Mutations in an antibody Fv directed at MazF

The target is the mRNA interferase MazF from Alphaproteobacteria.

Target sequence: MRRCDVVIVALPGDKPRPALVLQSDELLQSASVLVCPFTSGLEFASPHRVVLEPATANGLRSASVLMTEKMQAIRREKCGDVIGHLTASEMAVVEPQLAFVLGLGSTGTS

Starting Fv, numbered sequentially along each chain: VH: EVKLVESGGDLVKPGGSLKLSCAASGFTISDYNMSWVRQTPDKRLEWVATIKSENDEKYYPDSVKGRFTISRDNAKNTLYLQIDSLKSEDTAIYFCARHKGLDGMSYWGQGTSVTVSS VL: DIVMTQSPATLSVTPGDRVSLSCRASQTDLDYVHWYQQKSHESPRLLIKFAEYLQSGIPSRFSGSGSGSDFTLSINSVEPEDVGVYYCQNQENYPYTFGGGTKLEIK

All structures and outcomes described here come from computed predictions, and none rests on a measurement of binding.

The first design is heavy K100Y + light D31H. In the starting Fv, heavy Lys100 lies against target Gly80 and Asp81, and light Asp31 against target Ala10 and Pro16. The pair is predicted to be very harmful. No reliable bound structure emerges, so contacts cannot explain the loss, and the starting Fv remains the parent sequence, the best so far on which each design is built.

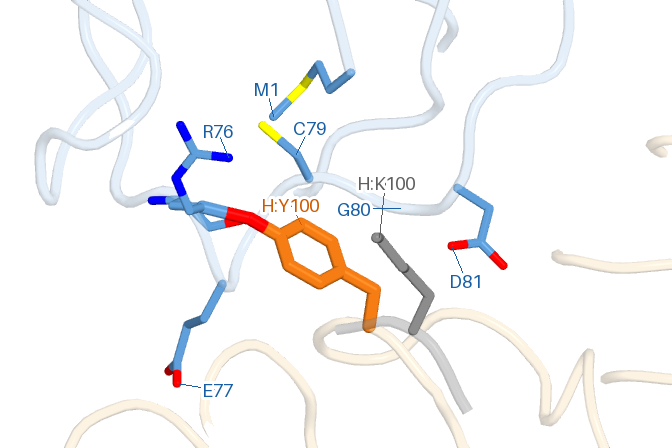
Heavy K100Y near target Cys79, Gly80 and Asp81, with the old side chain gray, the new one orange and target residues blue. Each close-up shows one of several predicted models, with close polar atoms joined by dashes; the text counts only contacts that most of the models share.

Light Y32G + F50R replaces two aromatic residues. Light Tyr32 touches target Ala10 and hydrogen-bonds to its backbone, while light Phe50 covers target Ile8 and Pro16. The modelled interaction gets much weaker, and the Fv cannot be placed with confidence. Removing one ring and exchanging the other for a charge probably leaves this nonpolar patch without a suitable partner.

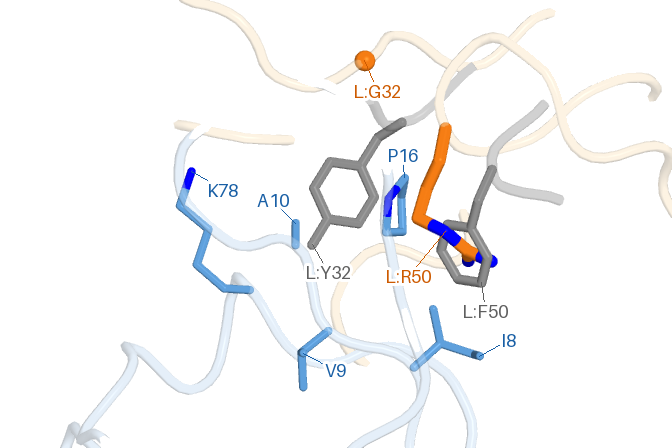
Light Y32G + F50R beside target Ile8, Ala10 and Pro16.

Heavy D103E + light D31N lengthens one aspartate and neutralizes another. Heavy Asp103 rests on target Gly80 and hydrogen-bonds to the backbone of target Asp81; light Asp31 meets target Ala10 and Pro16. These mutations are predicted to weaken binding greatly, leaving no dependable complex. The backbone bond may need the short reach of aspartate, although either mutation could be responsible.

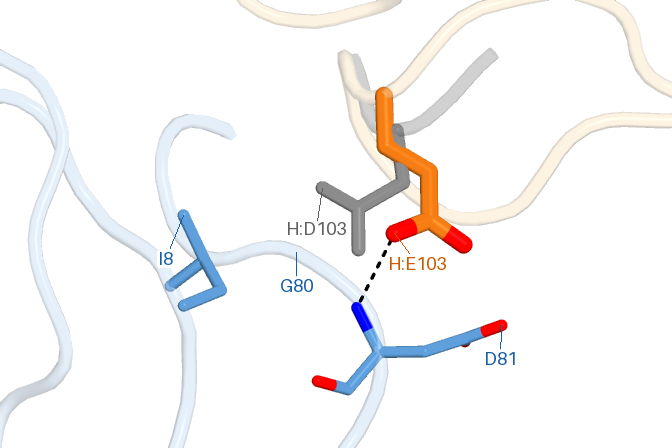
Heavy D103E with target Ile8, Gly80 and Asp81.

In heavy K58T + L102I, the CDR-H2 lysine has no stable target contact, and the CDR-H3 leucine only grazes target Glu77. The modelled interaction gets much stronger, and this becomes the parent sequence. The Fv shifts, letting heavy Ile102 nestle among target Ile8, Val9, Ala10, Lys78 and Cys79 and form a main-chain hydrogen bond with that cysteine. Heavy Asn33 gains a hydrogen bond to target Glu77 and heavy Glu54 a salt bridge to target Arg75, while light Asp31 and Tyr32 release target Ala10. Isoleucine branches near the backbone and may favor the extended shape that main-chain pairing needs. Heavy Thr58 stays clear of the target, but an indirect contribution cannot be excluded.

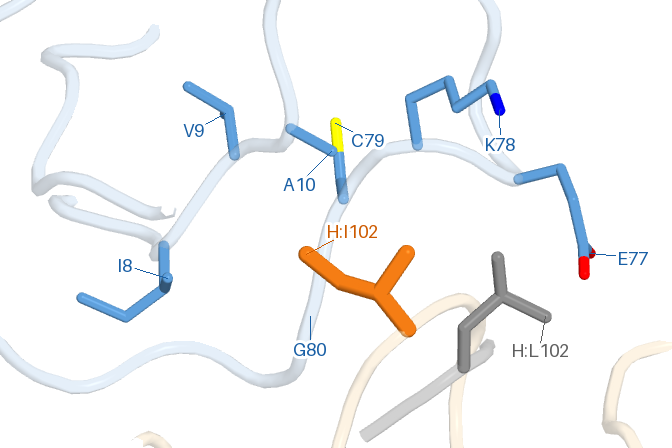
Heavy L102I among target Ile8, Val9, Ala10, Lys78 and Cys79.

Next comes heavy N33Y + light Y53F. Heavy Asn33 holds the hydrogen bond to target Glu77, and light Tyr53 lies across target Ile8, Pro18 and Arg61. Binding is predicted to weaken sharply, with no trustworthy arrangement of the partners. A bulky ring may not fit where the small amide sits, though loss of the light-chain hydroxyl could also matter.

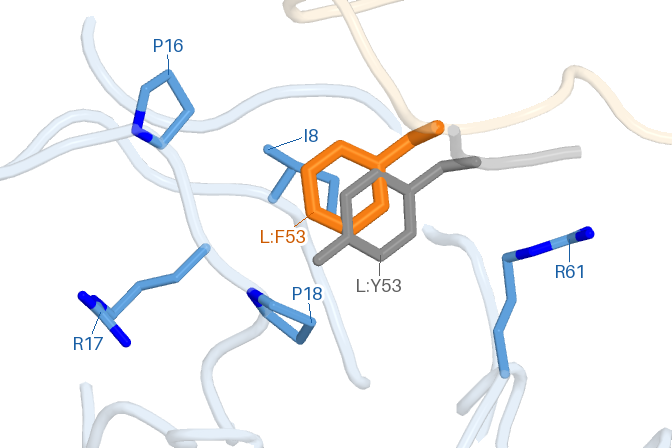
Light Y53F near target Ile8, Pro18 and Arg61.

Heavy K52R + K100N changes two lysines facing acidic residues: heavy Lys52 forms a salt bridge with target Glu77, and heavy Lys100 touches target Asp81. The design is predicted to be very harmful. Heavy Arg52 keeps the bridge and heavy Asn100 hydrogen-bonds to target Asp81, but the bonds from heavy Ile102 to target Cys79 and from heavy Asn33 to target Glu77 disappear. The new polar contact apparently cannot make up for a less well seated CDR-H3.

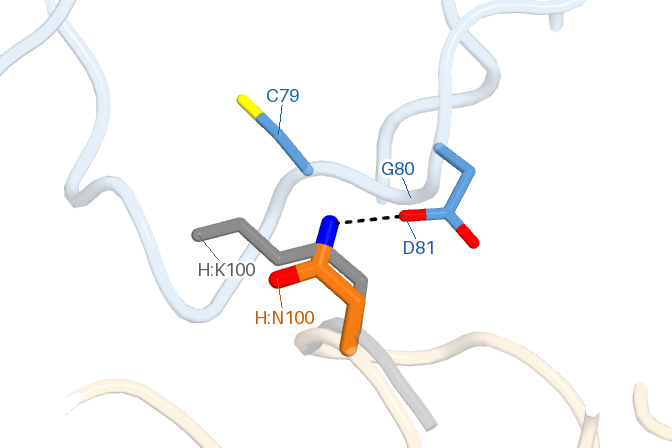
Heavy K100N beside target Cys79, Gly80 and Asp81.

Light D31H + L54P alters an aspartate now lying against target Lys15 and Pro16, and a CDR-L2 leucine with no lasting contact. The pair is predicted to be helpful, and both mutations enter the parent sequence. Light His31 keeps the same neighbors and light Pro54 reaches target Arg61, while light Tyr53 leaves target Pro18. The added contact or a stiffer loop may account for the gain, but the histidine's share is unresolved. Light D31H also appears in the first design, so a mutation's effect cannot be read from a single pairing.

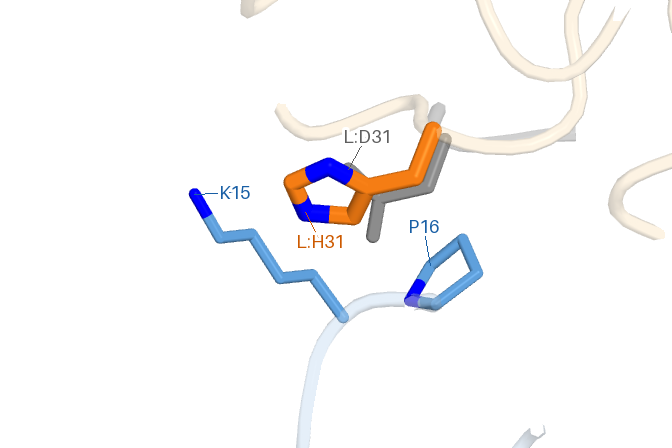
Light D31H next to target Lys15 and Pro16.

Heavy S53A + K100Y replaces a serine that just brushes target Glu77 and the lysine against target Asp81. This is predicted to be harmless but no real help, and the parent sequence stands. Heavy Tyr100 spreads over target Met1, Cys79, Gly80 and Asp81, while heavy Ala53 makes no stable contact. A broader footprint evidently need not strengthen modelled binding, or the two effects may cancel.

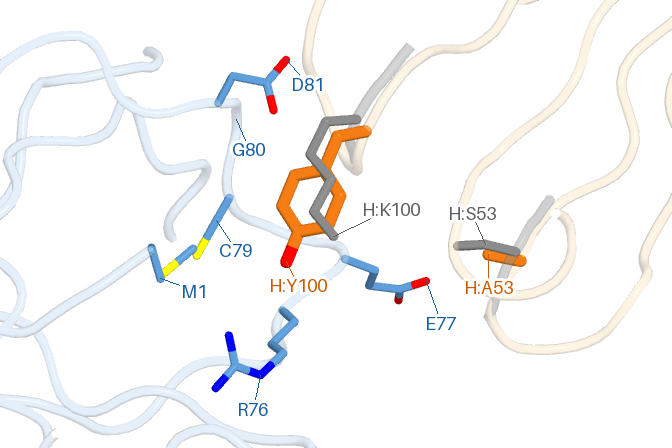
Heavy S53A + K100Y with target Met1, Glu77, Cys79, Gly80 and Asp81.

Heavy E54N + D103K replaces two acids. Heavy Glu54 pairs with target Arg75 but sits close to target Glu77, and heavy Asp103 bonds to the backbone of target Asp81 near that residue's negative charge. The modelled interaction gets far weaker, and no clear binding mode remains. The salt bridge and backbone bond may be worth more than any relief of like-charge repulsion.

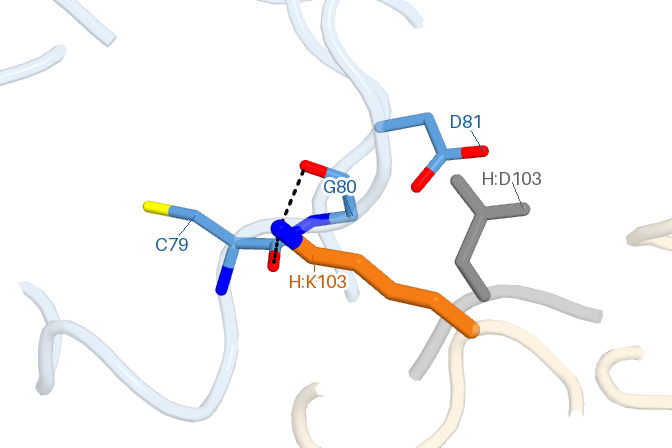
Heavy D103K near target Cys79, Gly80 and Asp81.

In heavy G101S + light F50H, the glycine skims target Glu77 and Cys79, and the phenylalanine covers target Ile8 and Pro16. The combination is predicted to weaken binding greatly. Heavy Ser101 bonds to the backbone of target Glu77, but light His50 no longer reaches target Pro16, heavy Ile102 trades target Lys78 for Gly80, and heavy Asn33 loses its hydrogen bond. The serine may displace the loop, and a smaller, more polar ring probably covers the nonpolar patch less well.

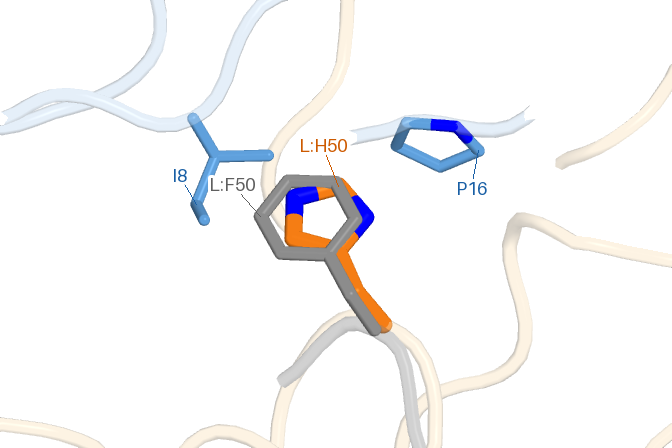
Light F50H beside target Ile8 and Pro16.

Heavy D103S + light Y53L changes the aspartate bonded to the backbone of target Asp81 and the tyrosine now resting on target Ile8, Arg61 and Ile83. It is predicted to be very harmful, and the placement of the Fv becomes uncertain. Serine may be too short to preserve the bond, and leucine lacks the flat face that can lie along an arginine.

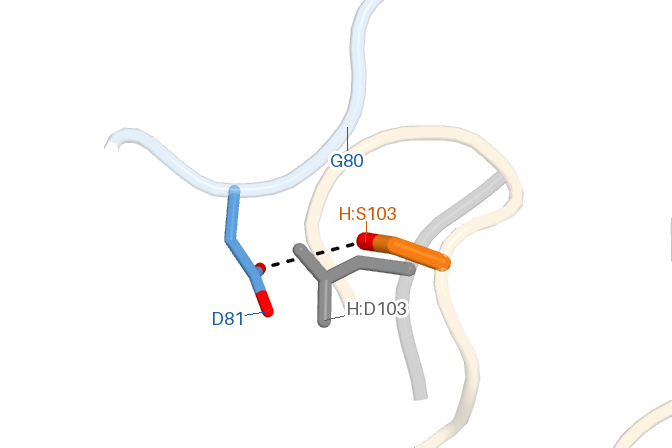
Heavy D103S with target Gly80 and Asp81.

Heavy I102T + D103Y alters adjacent CDR-H3 residues, the isoleucine lodged between target Ile8 to Ala10 and Lys78 to Cys79, and the aspartate on target Gly80 and Asp81. The modelled interaction gets much weaker, with no credible complex to inspect. Threonine keeps the branching but gives up nonpolar surface, and tyrosine puts a large ring in place of a compact hydrogen-bond acceptor; either could dislodge the loop.

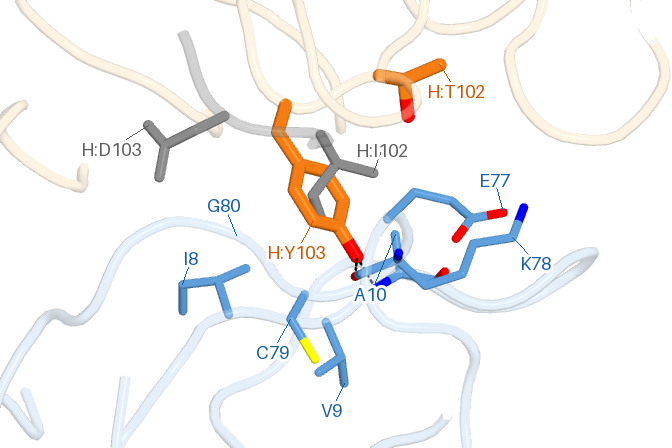
Heavy I102T + D103Y among target Ile8, Val9, Ala10, Cys79 and Gly80.

Heavy S53I + light Y32F replaces the serine at the edge of target Glu77 and the tyrosine touching target Pro16. Binding is predicted to weaken markedly. Light Phe32 adds a contact with target Ala10 and heavy Ile53 finds no steady partner, while the heavy Glu54 salt bridge to target Arg75 and the heavy Asn33 bond to target Glu77 both break. The bulkier isoleucine may disturb CDR-H2 and pull the neighboring glutamate out of position.

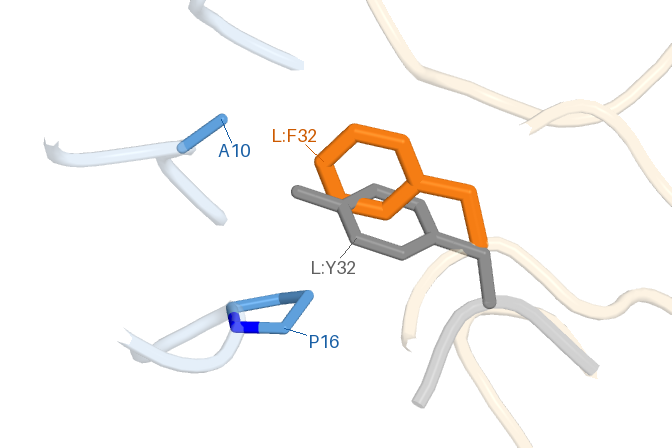
Light Y32F next to target Ala10 and Pro16.

Heavy G101F + light H31Y places large rings where the glycine skims target Glu77 and Cys79 and where the histidine meets target Lys15 and Pro16. The pair is predicted to be very harmful and yields no reliable bound structure. Crowding at heavy position 101 is plausible, but there are no contacts to confirm it.

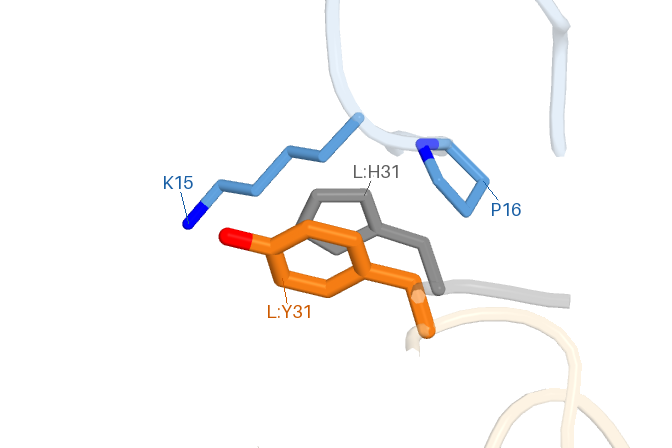
Light H31Y near target Lys15 and Pro16.

Heavy G101K + light Y53F changes the same glycine and removes the hydroxyl from the ring on target Ile8, Arg61 and Ile83. Here the modelled interaction gets far weaker. Light Phe53 retains those neighbors and adds target Pro18, whereas heavy Lys101 brings its positive charge close to target Lys78, and heavy Asn33 and Lys52 lose their bonds to target Glu77. Repulsion and added bulk make the new lysine the likelier cause.

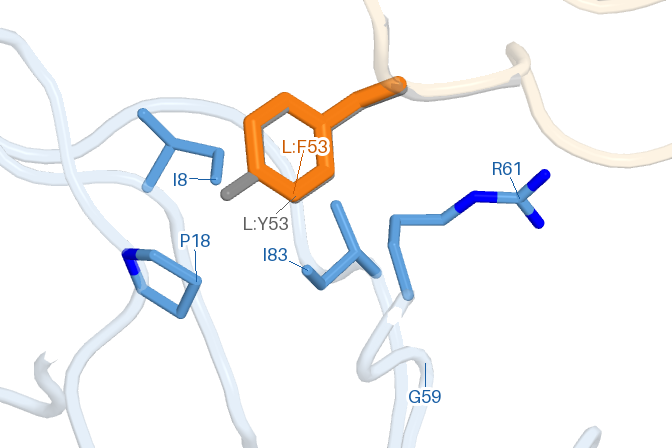
Light Y53F with target Ile8, Pro18, Arg61 and Ile83.

In heavy K100Y + G104A, the lysine touches target Asp81 and the glycine has no stable target contact. The design is predicted to strengthen binding and becomes the parent sequence. Heavy Tyr100 lies over target Cys79 and Gly80, while heavy Ala104 stays off the target. Heavy Asn33 and Lys52 lose their bonds to target Glu77, so those bonds appear dispensable, and their loss alone is a poor explanation for earlier setbacks. Since heavy K100Y brings no gain alongside heavy S53A, heavy Ala104 may help by restraining the loop, perhaps together with the tyrosine.

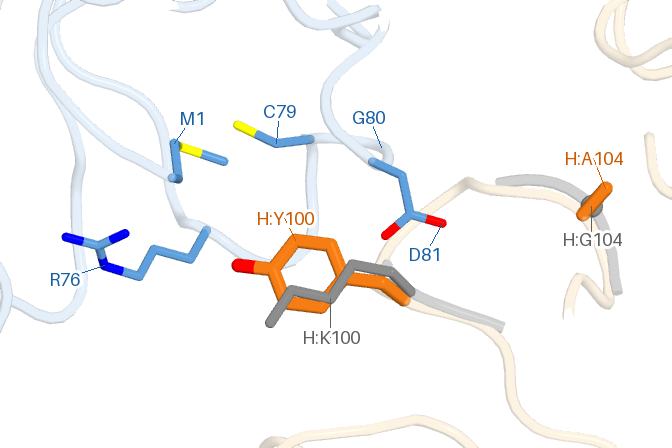
Heavy K100Y + G104A beside target Cys79, Gly80 and Asp81.

Heavy Y100F + G101E changes the tyrosine over target Cys79 and Gly80 and the glycine grazing target Glu77 and Cys79. It is predicted to be very harmful. Heavy Phe100 moves to target Gly80 and Asp81, heavy Glu101 presses against target Glu77, and heavy Ile102 loses its main-chain bond to target Cys79. Small, aromatic, basic and acidic replacements of heavy Gly101 all accompany large losses, which suggests a need for glycine's size or flexibility, although none is tested alone.

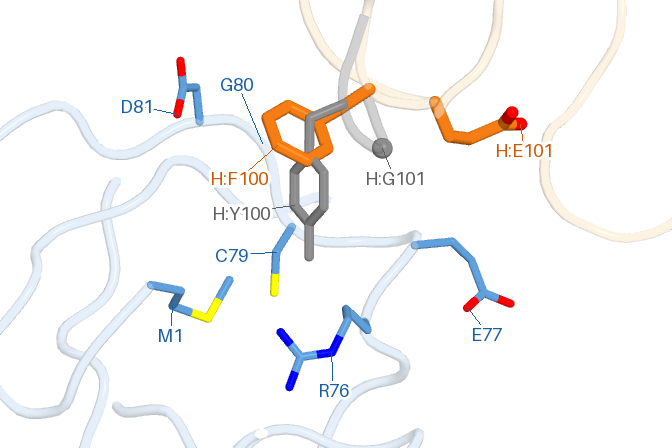
Heavy Y100F + G101E near target Glu77, Cys79, Gly80 and Asp81.

The best design overall carries heavy K58T + K100Y + L102I + G104A and light D31H + L54P. Its interface is modelled with confidence, and it is predicted to bind much more strongly than the starting Fv.

Final sequence: VH: EVKLVESGGDLVKPGGSLKLSCAASGFTISDYNMSWVRQTPDKRLEWVATIKSENDETYYPDSVKGRFTISRDNAKNTLYLQIDSLKSEDTAIYFCARHYGIDAMSYWGQGTSVTVSS VL: DIVMTQSPATLSVTPGDRVSLSCRASQTDLHYVHWYQQKSHESPRLLIKFAEYPQSGIPSRFSGSGSGSDFTLSINSVEPEDVGVYYCQNQENYPYTFGGGTKLEIK

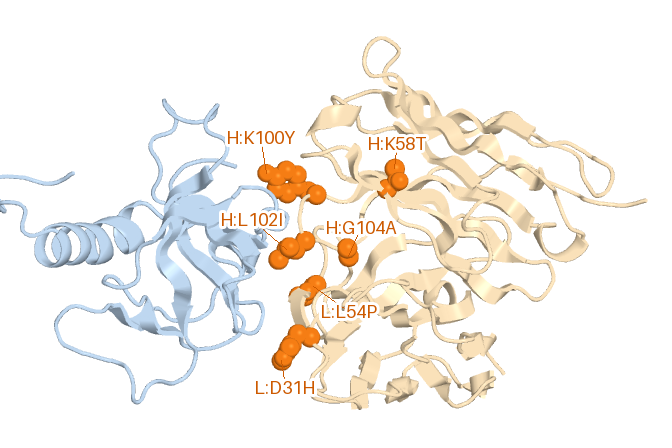
The whole final complex, with the target pale blue, the Fv pale orange and side chains that differ from the start as orange spheres.

Against this surface of MazF, the predictions favor a CDR-H3 that fits closely along the target backbone. Its center is a branched, nonpolar isoleucine at heavy 102, reaching target Ile8 to Ala10 and pairing its main chain with target Cys79. Around it they favor glycine at heavy 101, aspartate at heavy 103 to bond to the backbone of target Asp81, and tyrosine at heavy 100 combined with alanine at heavy 104. Heavy Glu54 supplies an acidic partner for target Arg75. On the light chain, the favored residues are rings: His31, Tyr32 and Phe50 around target Pro16, and Tyr53 across target Ile8, Arg61 and Ile83, with light Pro54 also meeting that arginine.

Because the mutations come in pairs, the cautions are inferences. The predictions disfavor a side chain at heavy 101, replacement of heavy Asp103 even by glutamate, added bulk at heavy 33 or 53, and polar or charged substitutes for light Phe50. They also argue against removing an acid merely because another lies nearby, or accepting a new contact at the expense of the main-chain bond to target Cys79.